User: Which surface of bacterial adenylate kinase does this 63-residue minibinder cover?

Target: MKNIKRIAVIGNAGSGKSTLTRQLHNILKLPVYHLDKYYWKPGWVPVDPLEYSQLHDMLCERDEWIMDGMNLRLLLTRIDAADMIIFLDIPRYKCLWRVIKRTLMNYGKERLDSPAGCPEGFSFAFLKFLKWVWKFKKYYKPRIYNYLKIEQDFQDKMREQNDFQPKEFYVLRSQKEIDEFLKTLKS

Starting binder: MTDEQRELRNMYLLYKNAANDYRKKFGKEPSSFEELEELIRSGKLKTFDQLLKEEFGDDPFPF

A model of the two together, with the target as the first chain:
């Protein structure tokens, strides 16, 4: 793999973003930033949007990172800064099941890659979150594909110019594709 | 990428997203960028934030 120092990992909740991020860290030894840890205050209270965007932009300026997170509103900043963008386009029923299973297994506990003071639980907010997981296909997925396609087309046009440094784009739709991708990094 | 190229890409992305929403609602391609702008201004096409607010209310859970 070329000089890859900045990786954006995006996808639905339950798509395996955190797992892939840890695997990438183990292979590439790049520092990991789980964006949810910076977005939420204790009790699932969102931080001020301006404060969050400033922090997000500051993290993007660092030399090396793997960012695990979906925030679509700030995605273009990550795309601009990244050497590689990985979209985990996993079927929504698998994502939903993984979220429910994770919550059952970790009831009342905080996960290592979750925001501080935000334990797993079954609440009205959790039901709203499940709705978001299901509706990701309607509202987020088409926009992500547009972002990736337009940026990839731009990279293809720029490839013919001197001093161009291409970005790598991956859309991974299954565990098989994820496993195959990881093999290419180890070779 | 220059700031000028970045701005152009961002404007093109806004157009593409609005055109997709137009196509879903009206079953045809928009005739111009100006048509899309007017529909958004008049509220006949909703922005991404408006769609999310209508579907989920306050800002959604972590992502």

Reply: It covers a mostly helical surface where hydrophobic patches lie among charged residues. Binder helix 1 runs along target L76, D80, R143, N146, I150 and F154. Helix 3 rests on target W132, Y139 and Y140, and the tail loop reaches target W40. All structures and outcomes here are predictions, with no measurements behind them.

User: Should I expect Y12W/F61W to boost binding?

Reply: Binder Y12, in helix 1, lies against target I150, and F61, in the tail, against target A125 and F129. No, expect about the same binding. W12 only grazes I150, while W61 meets target W40, W44, F129 and W132, for no net benefit. The starting design stays.

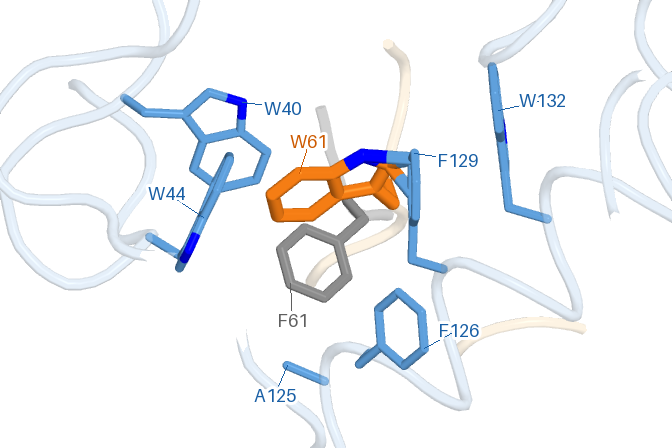
F61W near target W40, W44, F129 and W132, with the old side chain gray, the new one orange and target residues blue. Dashes in these pictures mark polar contacts in a single prediction; the text counts only contacts that most of the models share.

User: My colleague wonders how E55D/F56E compares with the best design so far. Your opinion?

Reply: In helix 3, E55 forms a salt bridge with target K131 and hydrogen-bonds to target Y139, while F56 nestles among target K131, W132, K135 and Y139. Predicted binding is far poorer. No reliable pose emerges, but a carboxylate probably cannot replace a ring among aromatics and lysine stems, and aspartate may reach too short.

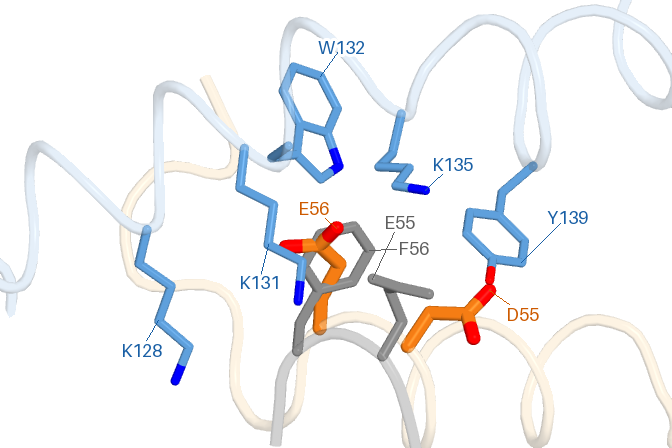
E55D/F56E laid onto the earlier pose, near target K131, W132, K135 and Y139.

User: Classify E35M/P60E as affinity-enhancing, affinity-reducing or neutral.

Reply: E35, in helix 2, has no stable target contact, and P60, in the tail, grazes target W40. The pair is predicted to be affinity-reducing. M35 remains unengaged and E60 meets target P46. The pose shifts, and binder R6 and R9 lose their salt bridges to the target, which may explain the decline.

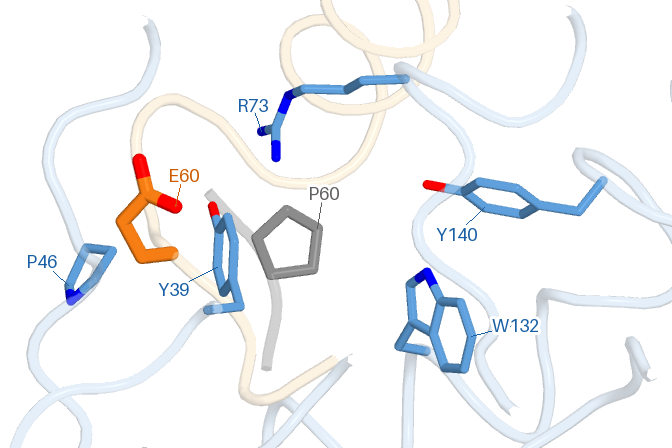
P60E near target Y39, P46 and W132.

User: Predict the effect of Q5E/N20M on complex formation.

Reply: Both lie in helix 1, Q5 against target F154 and N20 just brushing target N146. Complex formation is predicted to be strongly favoured, making this the best design so far. M20 settles against target P142 and R143, E5 skims target F154, M158 and Q161, and binder M1 gains target M158. Methionine plausibly suits the proline ring and arginine stem, though neither mutation is tested alone.

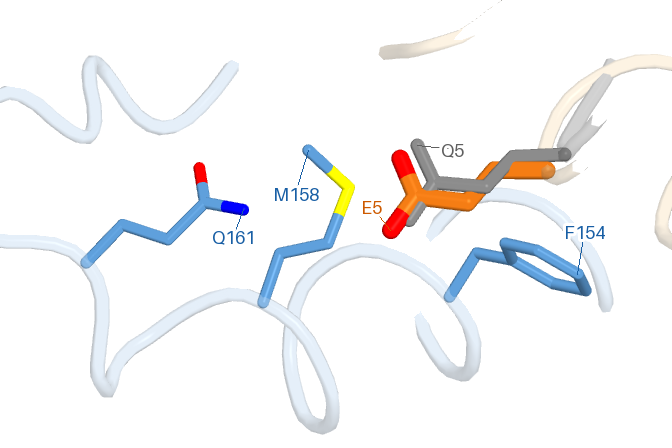
Q5E near target F154, M158 and Q161.

User: What's the verdict on L13P/F63L?

Reply: L13, in helix 1, touches target L76, N146 and Y147, and the terminal F63 touches target D36 and W132. Unfavourable, with much weaker predicted binding. P13 still meets L76 and Y147, but proline probably strains the helix. L63 leaves W132 for target Y39, Y52 and N71.

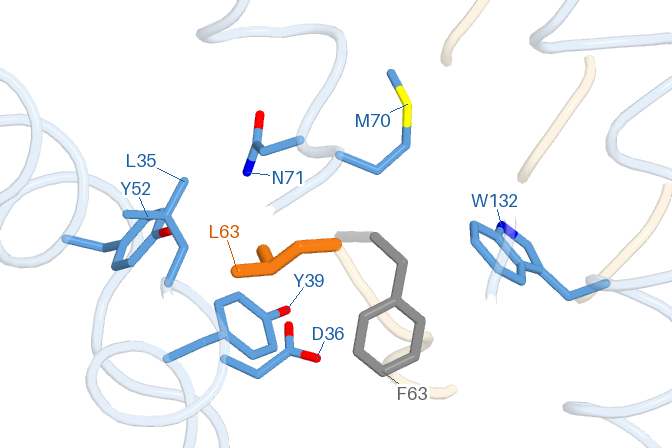
F63L near target D36, Y39, N71 and W132.

User: Should I expect M20Y/F63T to boost binding?

Reply: M20 covers target P142 and R143, and F63 rests on target D36 and W132. No, expect a steep decline. Y20 keeps both partners and adds target N146, while T63 hydrogen-bonds to D36 but leaves W132, and the pose shifts. A polar contact may be poor compensation for lost aromatic packing.

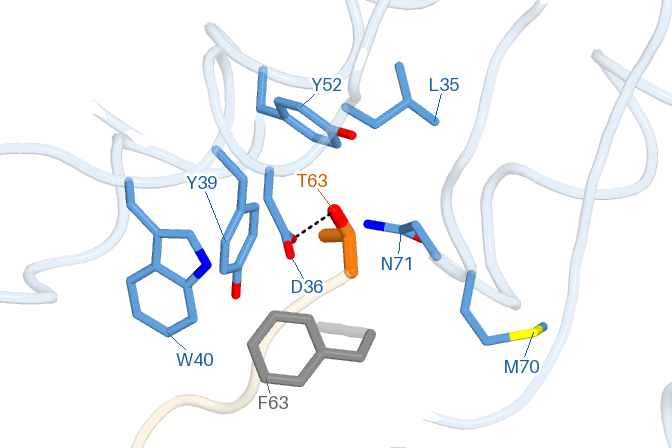
F63T near target D36, Y39, Y52 and N71.

User: My colleague asks whether R9I/F56Y is predicted to strengthen or weaken binding. Your view?

Reply: R9, in helix 1, pairs with target D80 and E151, and F56 sits among target K131, W132, K135 and Y139. Binding is predicted to be far weaker. There is no trustworthy pose to read. Isoleucine cannot form those salt bridges, and tyrosine's hydroxyl may fit badly, but either could be responsible.

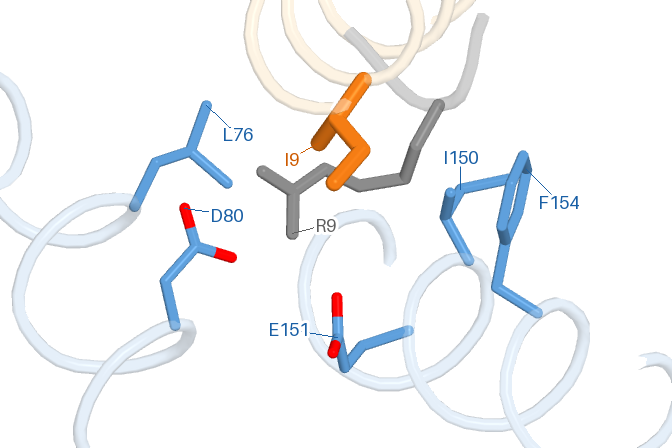
R9I laid onto the earlier pose, near target D80, I150 and E151.

User: How would you classify K16A/I40Q?

Reply: K16, in helix 1, leans on target N146 and I150, while I40, in helix 2, has no lasting target contact. It is affinity-enhancing in the model and becomes the best design so far. A16 touches target Y147 and makes a backbone hydrogen bond with N146, and binder N17 gains a hydrogen bond to Y147. A small side chain may let the helix settle closer, although Q40, still unengaged, could contribute indirectly.

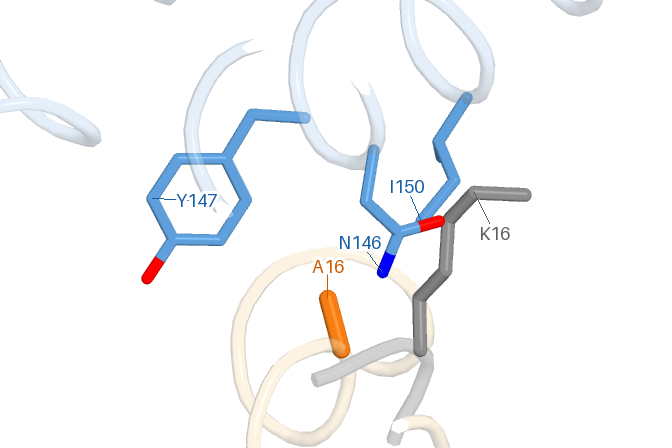
K16A near target N146, Y147 and I150, with the old binder laid onto the new pose.

User: Predict what L13I/S31E does to complex formation.

Reply: L13 sits against target L76, Y147 and I150, and S31, in a loop, has no consistent target partner. Complex formation is predicted to be essentially unaffected, so neither mutation is kept. I13 retains the same partners and E31 finds none, suggesting that this patch accepts a similar aliphatic residue.

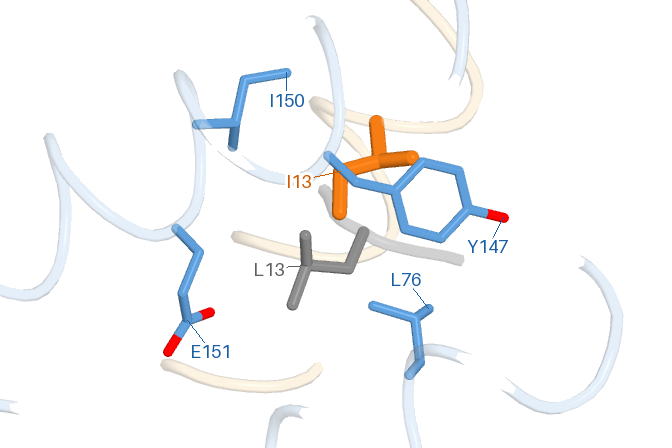
L13I near target L76, Y147 and I150.

User: What's the verdict on R9W/F48R?

Reply: R9 bridges target D80 and E151, and F48, in helix 3, lies among target L72, Y139, Y140 and R143. Strongly unfavourable for predicted binding. W9 trades the salt bridges for packing against target I150, D153 and F154. R48 loses both tyrosines and approaches target R73, probably adding charge repulsion.

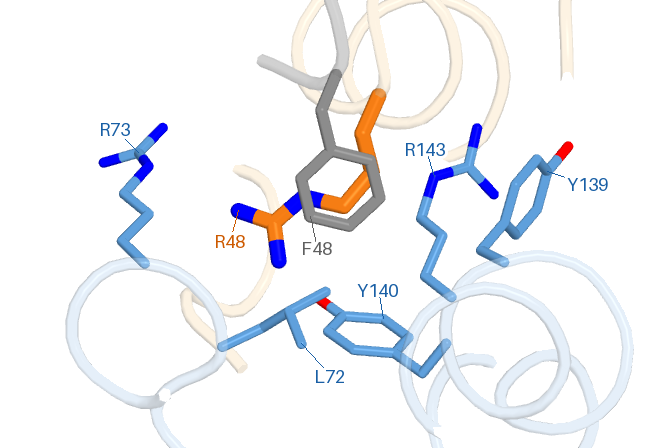
F48R near target L72, R73, Y139, Y140 and R143.

User: Should I expect a boost from L14F/M20K?

Reply: L14, in helix 1, grazes target L76, and M20 covers target P142 and R143. No, expect a large drop in binding. F14 makes no stable target contact, and K20 only skims target P142 and N146. Lysine probably suits this nonpolar spot beside an arginine poorly, though F14 may share the blame.

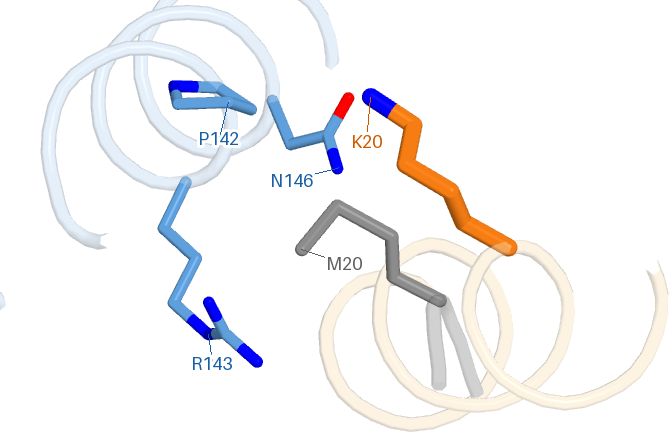
M20K near target P142, R143 and N146.

User: My colleague asks how Y12V/A16W compares. What do you think?

Reply: Y12 now touches target F154, and A16 fits against target N146 and Y147. The variant is predicted to bind more poorly. V12 meets target I150, W16 meets target K149 and I150, and binder N17 loses its hydrogen bond to Y147. Bulk at binder position 16 may prevent the close fit.

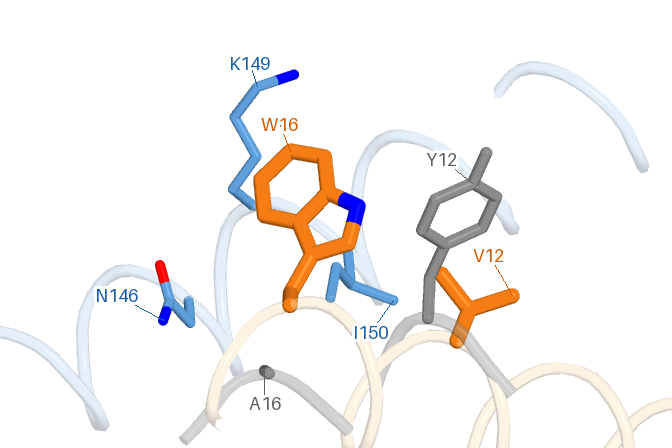
Y12V/A16W near target N146, K149 and I150, with the old binder laid onto the new pose.

User: Classify M20K/E55M by its effect on affinity.

Reply: M20 rests on target P142 and R143, while E55 pairs with target K131 and K135 and hydrogen-bonds to target Y139. The prediction is sharply affinity-reducing. With no dependable pose, new contacts are unknown. Methionine cannot balance the lysines' charge, but M20K also appeared in an earlier losing round, so E55M's share is unclear.

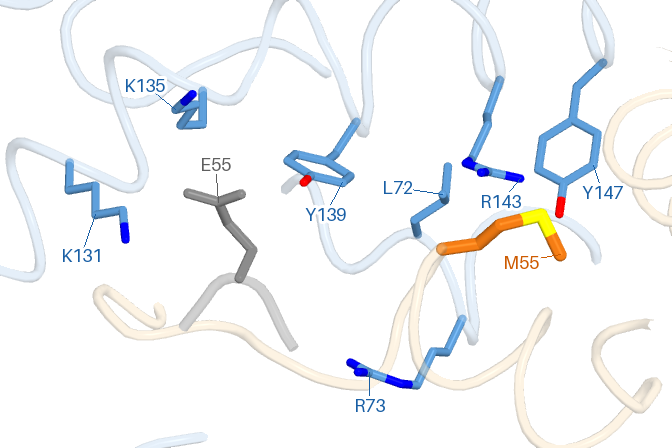
E55M laid onto the earlier pose, near target K131, K135 and Y139.

User: Predict the outcome of A16H/E55F for complex formation.

Reply: A16 adjoins target N146 and Y147, and E55 engages target K131, K135 and Y139. Complex formation is predicted to be strongly disfavoured. F55 keeps those neighbours without the salt bridges or hydrogen bonds, suggesting that packing alone is insufficient. H16 meets target I150, and binder N17 loses Y147, so crowding may also matter.

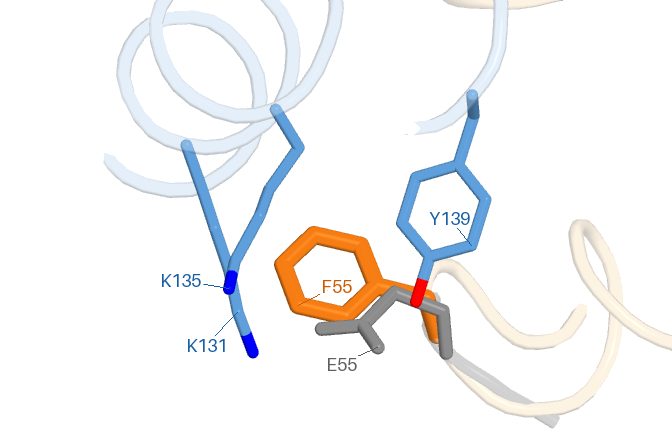
E55F near target K131, K135 and Y139.

User: And the verdict on R23F/F63M?

Reply: R23, in helix 1, brushes target N146, and F63 now sits among target N12, A13, M70, W132 and Y140. Unfavourable, with weaker computed binding. F23 has no regular target partner, and M63 retains only M70 and W132. A flexible chain may fill this pocket less fully than a ring.

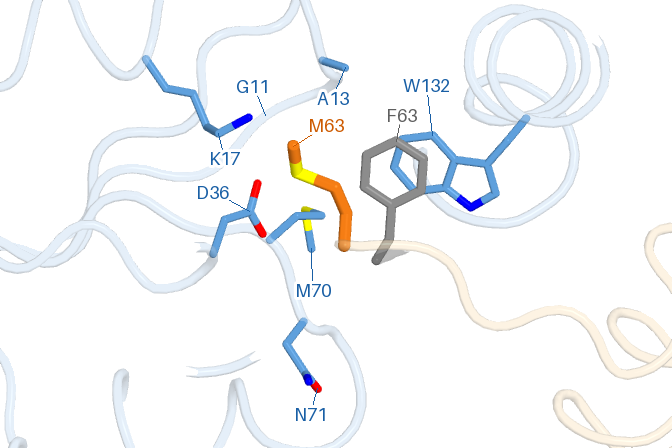
F63M near target A13, M70 and W132.

User: Should I expect L52F/F56V to strengthen binding?

Reply: In helix 3, L52 touches target W132, Y139 and Y140, and F56 touches target K131, W132, K135 and Y139. No, expect a decline. F52 keeps its partners, but V56 loses W132, and binder E55 loses its salt bridge to K131. Valine is probably too short, though the larger F52 could also disturb the fit.

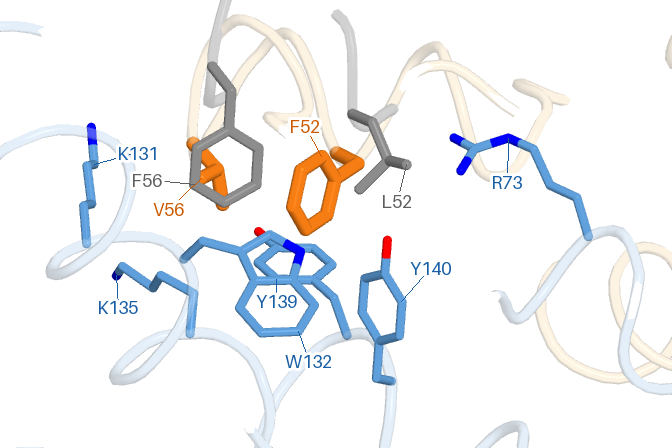
L52F/F56V near target K131, W132, Y139 and Y140.

User: What should I tell my colleague about M20I/S31E?

Reply: M20 lies over target P142 and R143, while S31 lacks a stable target contact. Predicted binding is comparable, so the best design so far stands. I20 covers the same pair and E31 stays unengaged. Nonpolar character seems to matter more here than methionine specifically.

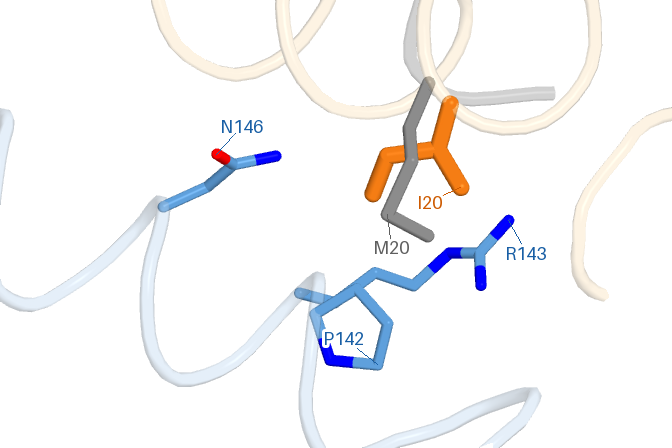
M20I near target P142, R143 and N146, with the old binder laid onto the new pose.

User: Is N17L/D21E affinity-enhancing, affinity-reducing or neutral?

Reply: In helix 1, N17 touches target R143 and hydrogen-bonds to target Y147, while D21 forms a salt bridge with R143. It is predicted to be strongly affinity-reducing. L17 meets target L72, R143 and Y147 without the hydrogen bond. E21 keeps the bridge, but binder K24 comes near R143. The lost bond and added repulsion may both contribute.

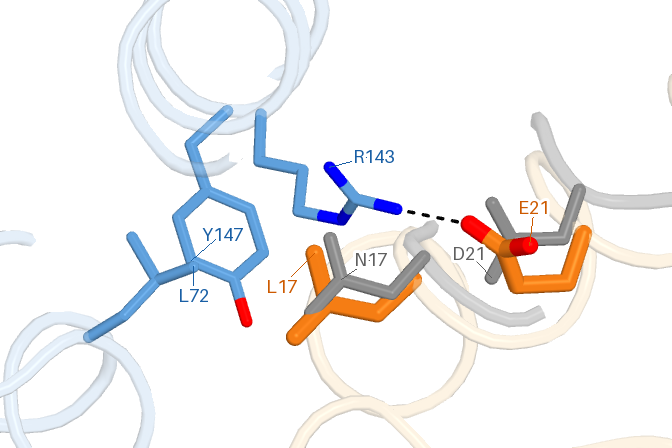
N17L/D21E near target L72, R143 and Y147.

User: Which design is best overall, and what does this target want?

Reply: The best carries Q5E/K16A/N20M/I40Q, with a confidently modelled interface and far better predicted binding than the start.

Final binder: MTDEERELRNMYLLYANAAMDYRKKFGKEPSSFEELEELQRSGKLKTFDQLLKEEFGDDPFPF

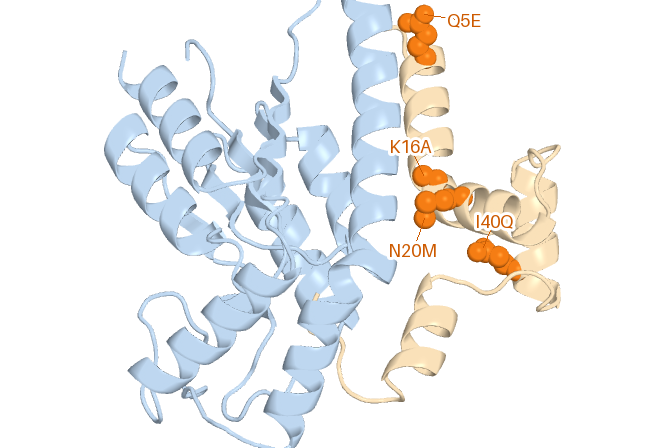
The whole final complex, with the target pale blue, the binder pale orange and side chains that differ from the start as orange spheres.

Because the mutations came in pairs, preferences at single positions are inferences. Along binder helix 1, the predictions favour arginine at 9 for target D80 and E151, leucine or isoleucine at 13, and a small residue at 16. They also favour asparagine at 17 beside target Y147, methionine or isoleucine at 20 over target P142 and R143, and aspartate at 21 paired with that arginine.

In helix 3, they favour binder F48, L52 and F56 against the target's aromatic patch of W132, Y139 and Y140, with glutamate at 55 reaching target K131 and K135. The tail does best ending in phenylalanine against target W132.

On the binder, the predictions argue against proline at 13, bulk at 16, positive charge at 20 or 48, giving up the salt bridges at 9 or 55, and replacing the phenylalanines at 56 or 63.